# Antibody Fv substitutions against 2-iminobutanoate/2-iminopropanoate deaminase

A tryptophan at the end of a helix stands out among the small and acidic side chains of this site on 2-iminobutanoate/2-iminopropanoate deaminase. The binder is an antibody Fv. Every structure here is computed, and every binding outcome is inferred from those structures rather than measured.

Target: MPIQRLQTNARMSQAVIANGFIFLAGQVASDTTADVAGQTAQIVAKIDALLKEAGSDKTRIVQATIWLADHKTFAEMNTVWDAWVPEGHAPARACVESALAFPPYTVEIGIIAAV

Starting Fv: VH: QVQLQESGPGLVKPSETLSLTCTVSGGSIISKDYYWGWIRQPPGKGLEWIGSIRYKGFTIYNPSLKSRVTISVDTSKNQFSLKMNSMTAADTAVYYCAREERKPLPNNEDNIALVFAYWGQGTLVTVSS VL: QSALTQPPSVSGAPGQRVAISCTGSSANTGGFSYIHWYQQLPRTAPKLLIYGNDNRPSGVPDRFSGSQSGTSASLVITGLQPEDEADYFCQSMKFYSLRNVFGTGTKVTVL

In silico complex, binder last:
């Protein structure tokens, strides 16, 4: 199967489809004035849209990596994540603290899904 | 014990701006643990959330009201406020302020419920000529 | 605005069981997070009754219970008492927008 790329520029693709999997670029919020829950809400909406463009959906997510700028915001991120995750389809998830590429970001999420 | 008290005019003319204040006593309005909301109830009808203000001023509004609502905080007076422009008869209601609280879930303390745990007594606002 | 739909009224005699539905409440299919329940006694502010679908705050009698399944949540009152005559509202948050939504409300009448 050929490698397919979605929303590609010179630096990166927002999604890459290869070998039955979809790899999303790390997703961040567009409106960073939002709190952690608000940034998470924007991110999961972007994930929904990218997976749909790739012919998939959130029930097909196999792995999620969540980077938090501050680990103490874990519960706030989960108020959105836990409601968004489809019943019976929780992915393998890692959640860790890390400085993000731009200080206004409070959360970033990386996704691998099945086609 | 935290207490919330609404204050403001009971009567507003059509097309004018409603301005209400909620005074918080027995606790600080500055807290990352609490959010502050306005909810209204037309007489004999149900509850409608107007909006909430969260830590560091992040505000979320009911989309149906967003164009004419502003919620703000005055930390020096331990108060938060509601301004609603262009009032009509349909805006006649009891207006409540409330504190949103984080309640850890008993079986998963890594997740929380956000609830309106404390409410003011409410203030009736009538919109009439 | 998206609705959480409740029956307008339910009634029961003292000691009986009544149930109040809140439809449109499934987390993933309805876009809602956890369901909370509030009791509003006549001429008073609402009071938190159940949170996180099925948890009672301290001071709420155990005759009040909540559950959630599929697209619906339920508040159950067993051993109905005259003081339970009130309006009951479910409430949740739309998780894509963090918007709070109250249910349409249910009047409980004790016969």

Binder residues are marked HC (heavy chain) or LC (light chain), and unmarked residues are the target's. Numbering is sequential along each chain. Each design is made from the incumbent, the best so far.

## Design 1: LC Met93Ala

The prediction for LC Met93Ala is a large setback. The methionine, in CDR-L3, only grazes Thr79, yet the alanine variant cannot be placed reliably on the target. That slight contact does not explain the loss; perhaps methionine supports the surrounding loops. The starting Fv remains the incumbent.

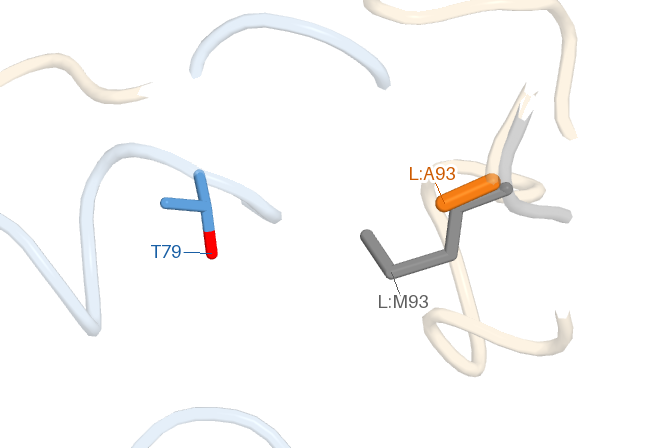
LC Met93Ala overlaid on the earlier pose near Thr79, with the old side chain gray, the new one orange and the target residue blue. These views use one predicted model apiece and draw its polar contacts as dashes; only those that persist from model to model count as bonds in the text.

## Design 2: LC Phe95Gly

With LC Phe95Gly, predicted affinity for the target rises. The CDR-L3 phenylalanine rests against Ala83 and Trp84, whereas glycine just brushes Ala83, and the Fv shifts. HC Tyr35 gains a hydrogen bond to Asp35, while HC Arg54 trades its Asp35 salt bridge for a hydrogen bond to the Thr33 backbone. Removing the ring may let the Fv settle better. This becomes the incumbent.

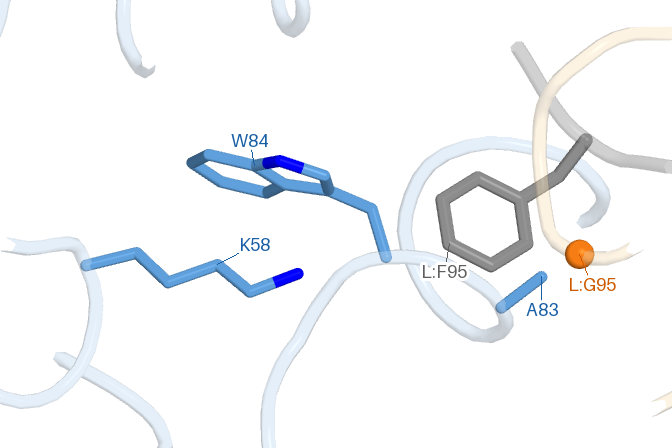
LC Phe95Gly with Lys58, Ala83 and Trp84.

## Design 3: HC Tyr35Arg

By the model's reckoning, the HC Tyr35Arg variant is a stronger binder than the incumbent. In CDR-H1, tyrosine's hydrogen bond to Asp35 becomes a salt bridge, and HC Ile112 picks up contact with Ala75. A positive charge probably suits this carboxylate better than a neutral hydroxyl does. The arginine is carried forward.

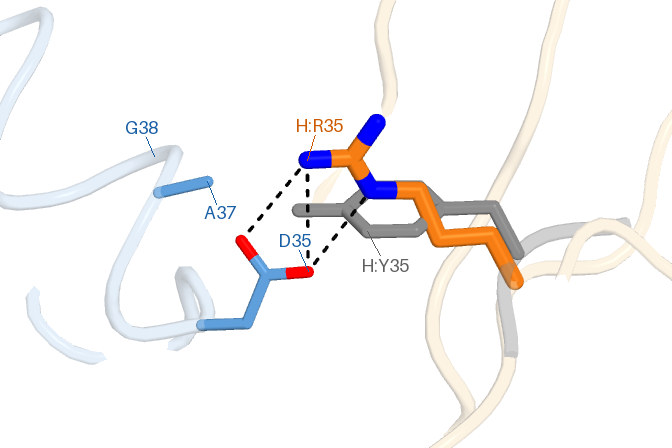
HC Tyr35Arg with Asp35, Ala37 and Gly38.

## Design 4: HC Arg54Asn, HC Phe58Trp, LC Phe32Leu

HC Arg54Asn, HC Phe58Trp and LC Phe32Leu versus the incumbent in predicted binding: advantage to the variant. In CDR-H2, asparagine keeps arginine's hydrogen bond to the Thr33 backbone but gives up packing against Ala34 and Asp35. Tryptophan covers Thr33, Ala34 and Gly38 as phenylalanine does, these small residues leaving room for a flat ring.

In CDR-L1, leucine replaces a phenylalanine with no lasting contact, lies against Asp82 and bonds to it backbone to backbone. LC Gly30 gains a similar bond with Glu87. All three substitutions are kept, though none can be credited alone.

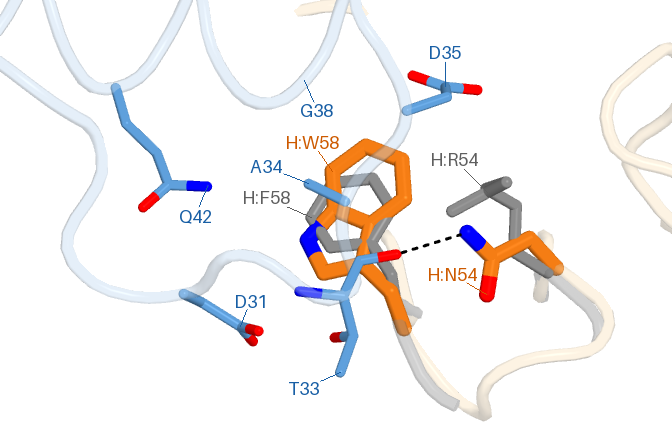
HC Phe58Trp and HC Arg54Asn with Thr33, Ala34, Asp35 and Gly38.

## Design 5: HC Asp110Tyr, LC Gly31Ala, LC Leu98Ile

Together, HC Asp110Tyr, LC Gly31Ala and LC Leu98Ile are a large predicted setback. In the incumbent, HC Asp110 of CDR-H3 touches Phe74 and makes a backbone hydrogen bond to Asn78. LC Gly31 skims Asp82, Ala83 and Val85, and LC Leu98 sits on Ala37 and Ala41. Extra bulk or altered branching may spoil these fits, but the variant has no dependable pose to inspect. The incumbent stays.

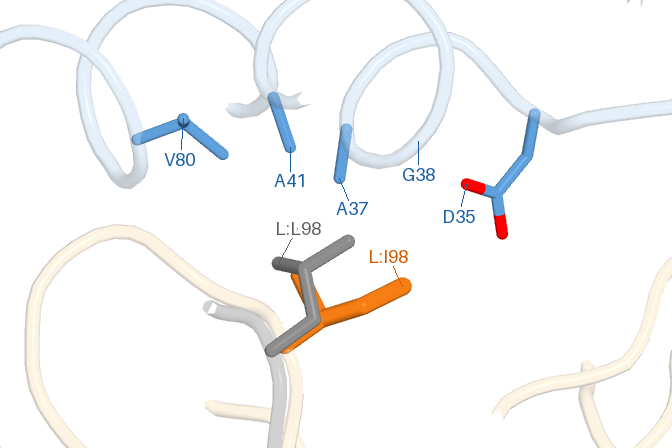
LC Leu98Ile overlaid on the earlier pose, with Ala37, Gly38 and Ala41.

## Design 6: HC Asn54Val, LC Thr29Tyr, LC Met93Ile

With HC Asn54Val, LC Thr29Tyr and LC Met93Ile, modelled affinity falls. Valine meets Asp35 but lacks the amide to bond with the Thr33 backbone. Tyrosine adds only a faint touch on Ala83, and isoleucine loses methionine's light contacts with Thr79 and Ala83. CDR-L1 also lets go of Asp82 and Glu87. The lost hydrogen bonds may contribute, and none of the substitutions is kept.

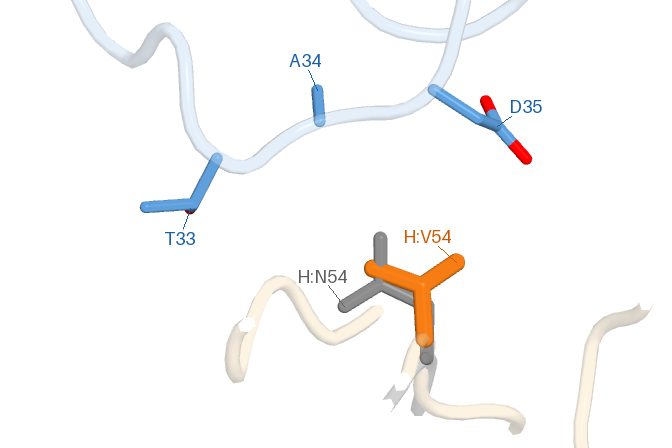
HC Asn54Val with Thr33, Ala34 and Asp35.

## Design 7: HC Arg102Tyr, LC Gly31Met, LC Leu98Met

The model rates the variant with HC Arg102Tyr, LC Gly31Met and LC Leu98Met a far weaker binder than the incumbent. HC Arg102, in CDR-H3, forms salt bridges with Asp35 and Glu76, which neutral tyrosine cannot do. The methionines put longer side chains near Ala83 and Ala37. Charge loss is a plausible but unisolated cause, and the variant, lacking a credible placement, is dropped.

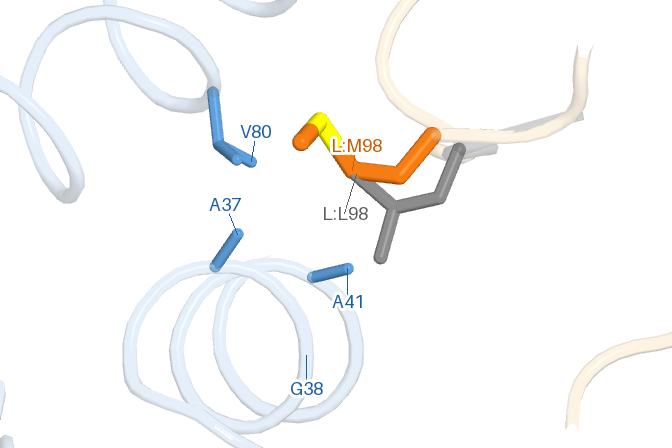
LC Leu98Met overlaid on the earlier pose, with Ala37, Ala41 and Val80.

## Design 8: HC Trp58Lys, HC Asp110Met, HC Ile112Asn

HC Trp58Lys, HC Asp110Met and HC Ile112Asn versus the incumbent in computed binding: a wide advantage to the incumbent. The substitutions remove the ring over Thr33, Ala34 and Gly38, the aspartate beside Phe74, and the isoleucine lying along Ala75, Glu76 and Thr79. No trustworthy complex emerges. Making two hydrophobic contacts polar is probably costly, although each substitution's share is unknown.

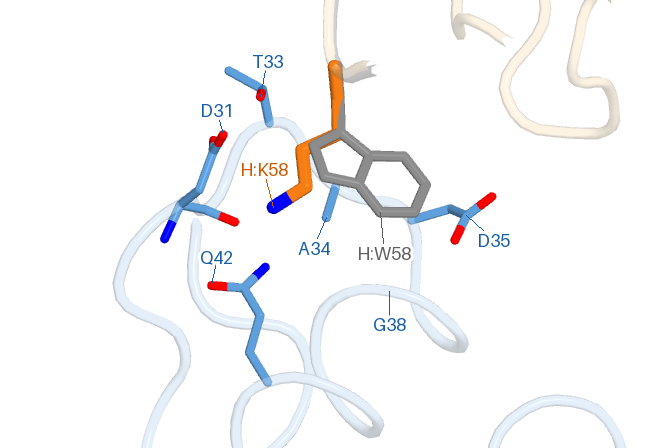
HC Trp58Lys overlaid on the earlier pose, with Thr33, Ala34 and Gly38.

## Design 9: HC Arg102Trp

Summary for HC Arg102Trp: a severe predicted setback. Tryptophan cannot replace the salt bridges to Asp35 and Glu76, and the Fv's position becomes uncertain. This lone substitution suggests that the two carboxylates need a slender, positive partner. Arginine stays.

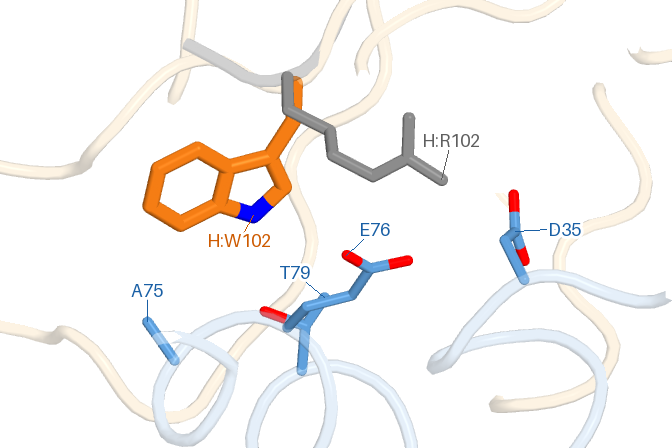
HC Arg102Trp overlaid on the earlier pose, with Asp35 and Glu76.

## Design 10: LC Tyr96Glu

With LC Tyr96Glu, expected affinity falls sharply. The CDR-L3 tyrosine nestles against Val44, Ala83 and Trp84 and hydrogen bonds to Asp48, whereas glutamate merely grazes Ala41. It likely leaves the hydrophobic patch uncovered and may be repelled by Asp48. Tyrosine is retained.

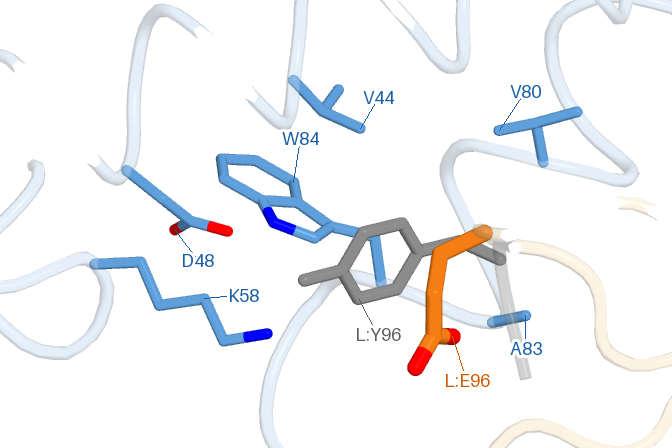
LC Tyr96Glu with Val44, Asp48, Ala83 and Trp84.

## Design 11: LC Asn28Asp

By the model's reckoning, LC Asn28Asp gives about as good a binder as the incumbent. Neither side chain at this CDR-L1 position engages the target consistently. Elsewhere, hydrogen bonds to Glu87 and Asp48 and packing against Thr79 disappear without evident cost. The incumbent is unchanged.

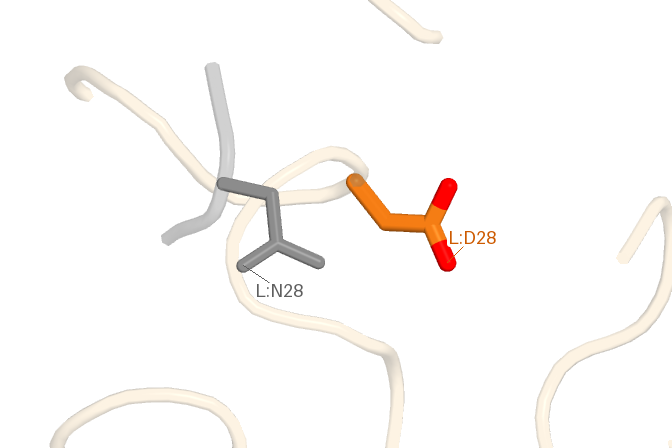
LC Asn28Asp, with the old binder overlaid on the new pose and no target residue close enough to draw.

## Design 12: LC Gly30His

LC Gly30His versus the incumbent in predicted binding: roughly a tie. Glycine's backbone bond to Glu87 gives way to histidine's contact with Ala83 and hydrogen bond to the Val85 backbone. LC Leu32 loses its bond to Asp82, and HC Ile112 its packing against Thr79. Gains and losses may cancel, and glycine stays.

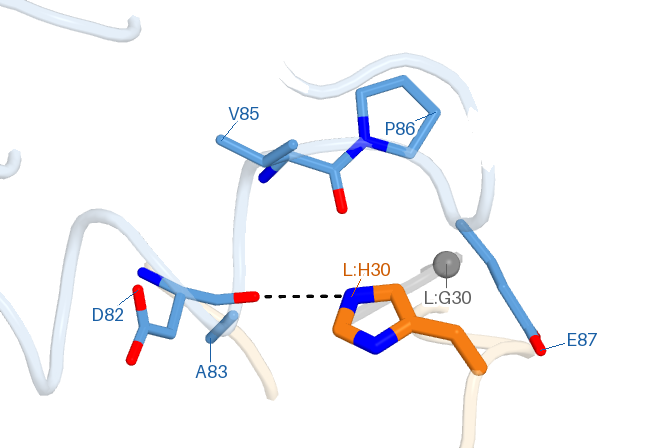
LC Gly30His with Asp82, Ala83, Val85 and Glu87.

## Design 13: HC Lys56Tyr, HC Arg102Leu, LC Leu32Phe

The computed verdict on HC Lys56Tyr, HC Arg102Leu and LC Leu32Phe is a major setback. The CDR-H2 lysine leans on Thr33, while tyrosine scarcely reaches Asp35. HC Leu102 forfeits both salt bridges, LC Phe32 leaves Asp82, and the bond to Glu87 goes too. Losing arginine could be enough, as Design 9 suggests, but the others may contribute. All three are discarded.

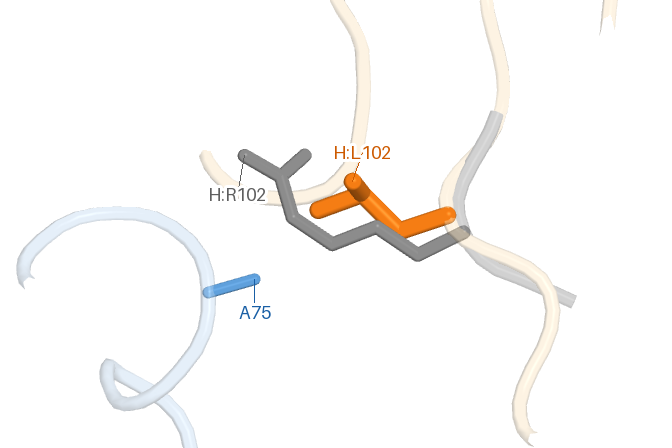
HC Arg102Leu near Ala75, with the old binder overlaid on the new pose.

## Design 14: LC Gly95Glu

With LC Gly95Glu, predicted affinity drops steeply. Both residues only brush Ala83, and HC Asn111 loses its hydrogen bond to the Asn78 backbone, which hardly explains so large an effect. Since glycine also outperforms phenylalanine, bulk seems unwelcome here, and negative charge may add repulsion from the acidic site. Glycine is kept.

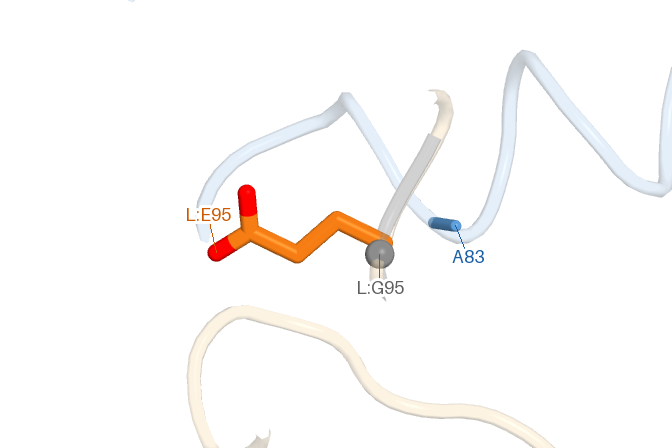
LC Gly95Glu with Ala83.

## Design 15: LC Gly31Val

As modelled, the LC Gly31Val variant binds about as well as the incumbent. Glycine's faint contacts with Asp82, Ala83 and Val85 vanish, along with CDR-L1's backbone bonds to Asp82 and Glu87. This tolerance hints that the losses in Designs 5 and 7 arise at their other positions. The incumbent stands.

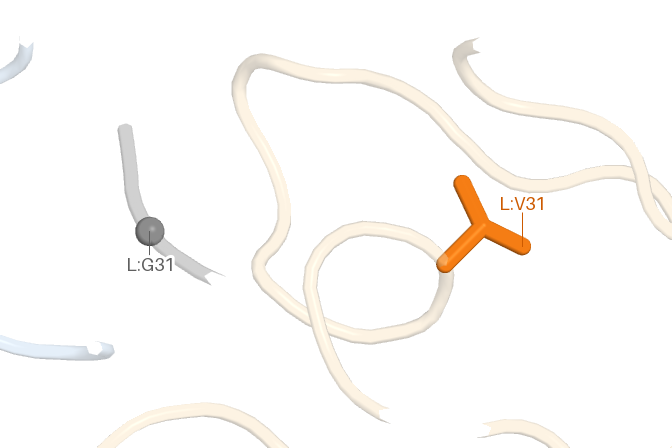
LC Gly31Val, with the old binder overlaid on the new pose and no target residue near enough to show.

## The resulting Fv and what the target wants

Design 4 is the best overall, predicted to bind far better than the starting Fv and with a confidently modelled interface. It carries HC Tyr35Arg, HC Arg54Asn, HC Phe58Trp, LC Phe32Leu and LC Phe95Gly.

Final Fv: VH: QVQLQESGPGLVKPSETLSLTCTVSGGSIISKDYRWGWIRQPPGKGLEWIGSINYKGWTIYNPSLKSRVTISVDTSKNQFSLKMNSMTAADTAVYYCAREERKPLPNNEDNIALVFAYWGQGTLVTVSS VL: QSALTQPPSVSGAPGQRVAISCTGSSANTGGLSYIHWYQQLPRTAPKLLIYGNDNRPSGVPDRFSGSQSGTSASLVITGLQPEDEADYFCQSMKGYSLRNVFGTGTKVTVL

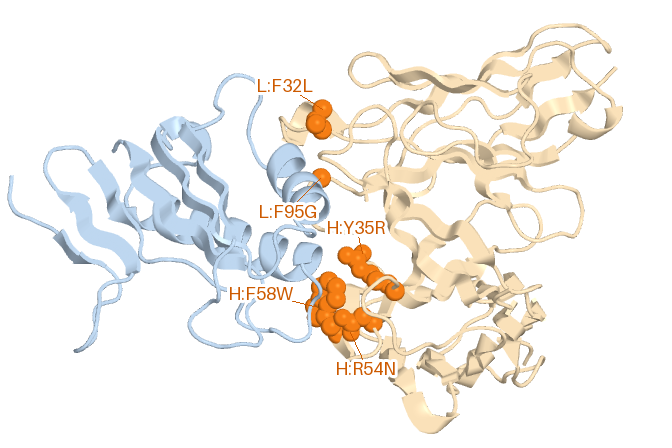
The whole final complex, with the target pale blue, the binder pale orange and side chains that differ from the start as orange spheres.

The predictions favor arginines facing the acidic residues, at HC 35 for Asp35 and at HC 102 for both Asp35 and Glu76. They also favor tyrosine at LC 96 against Val44 and Trp84, glycine at LC 95 and methionine at LC 93.

Support is weaker, coming only from combined substitutions, for an aromatic ring at HC 58, a hydrogen-bonding side chain at HC 54, aspartate at HC 110, isoleucine at HC 112 and leucines at LC 32 and LC 98. LC 28, LC 30 and LC 31 each tolerate the substitution tried alone.

The predictions argue against removing the charge at HC 102, trimming LC 93 to alanine, adding bulk at LC 95, or placing glutamate at LC 95 or LC 96.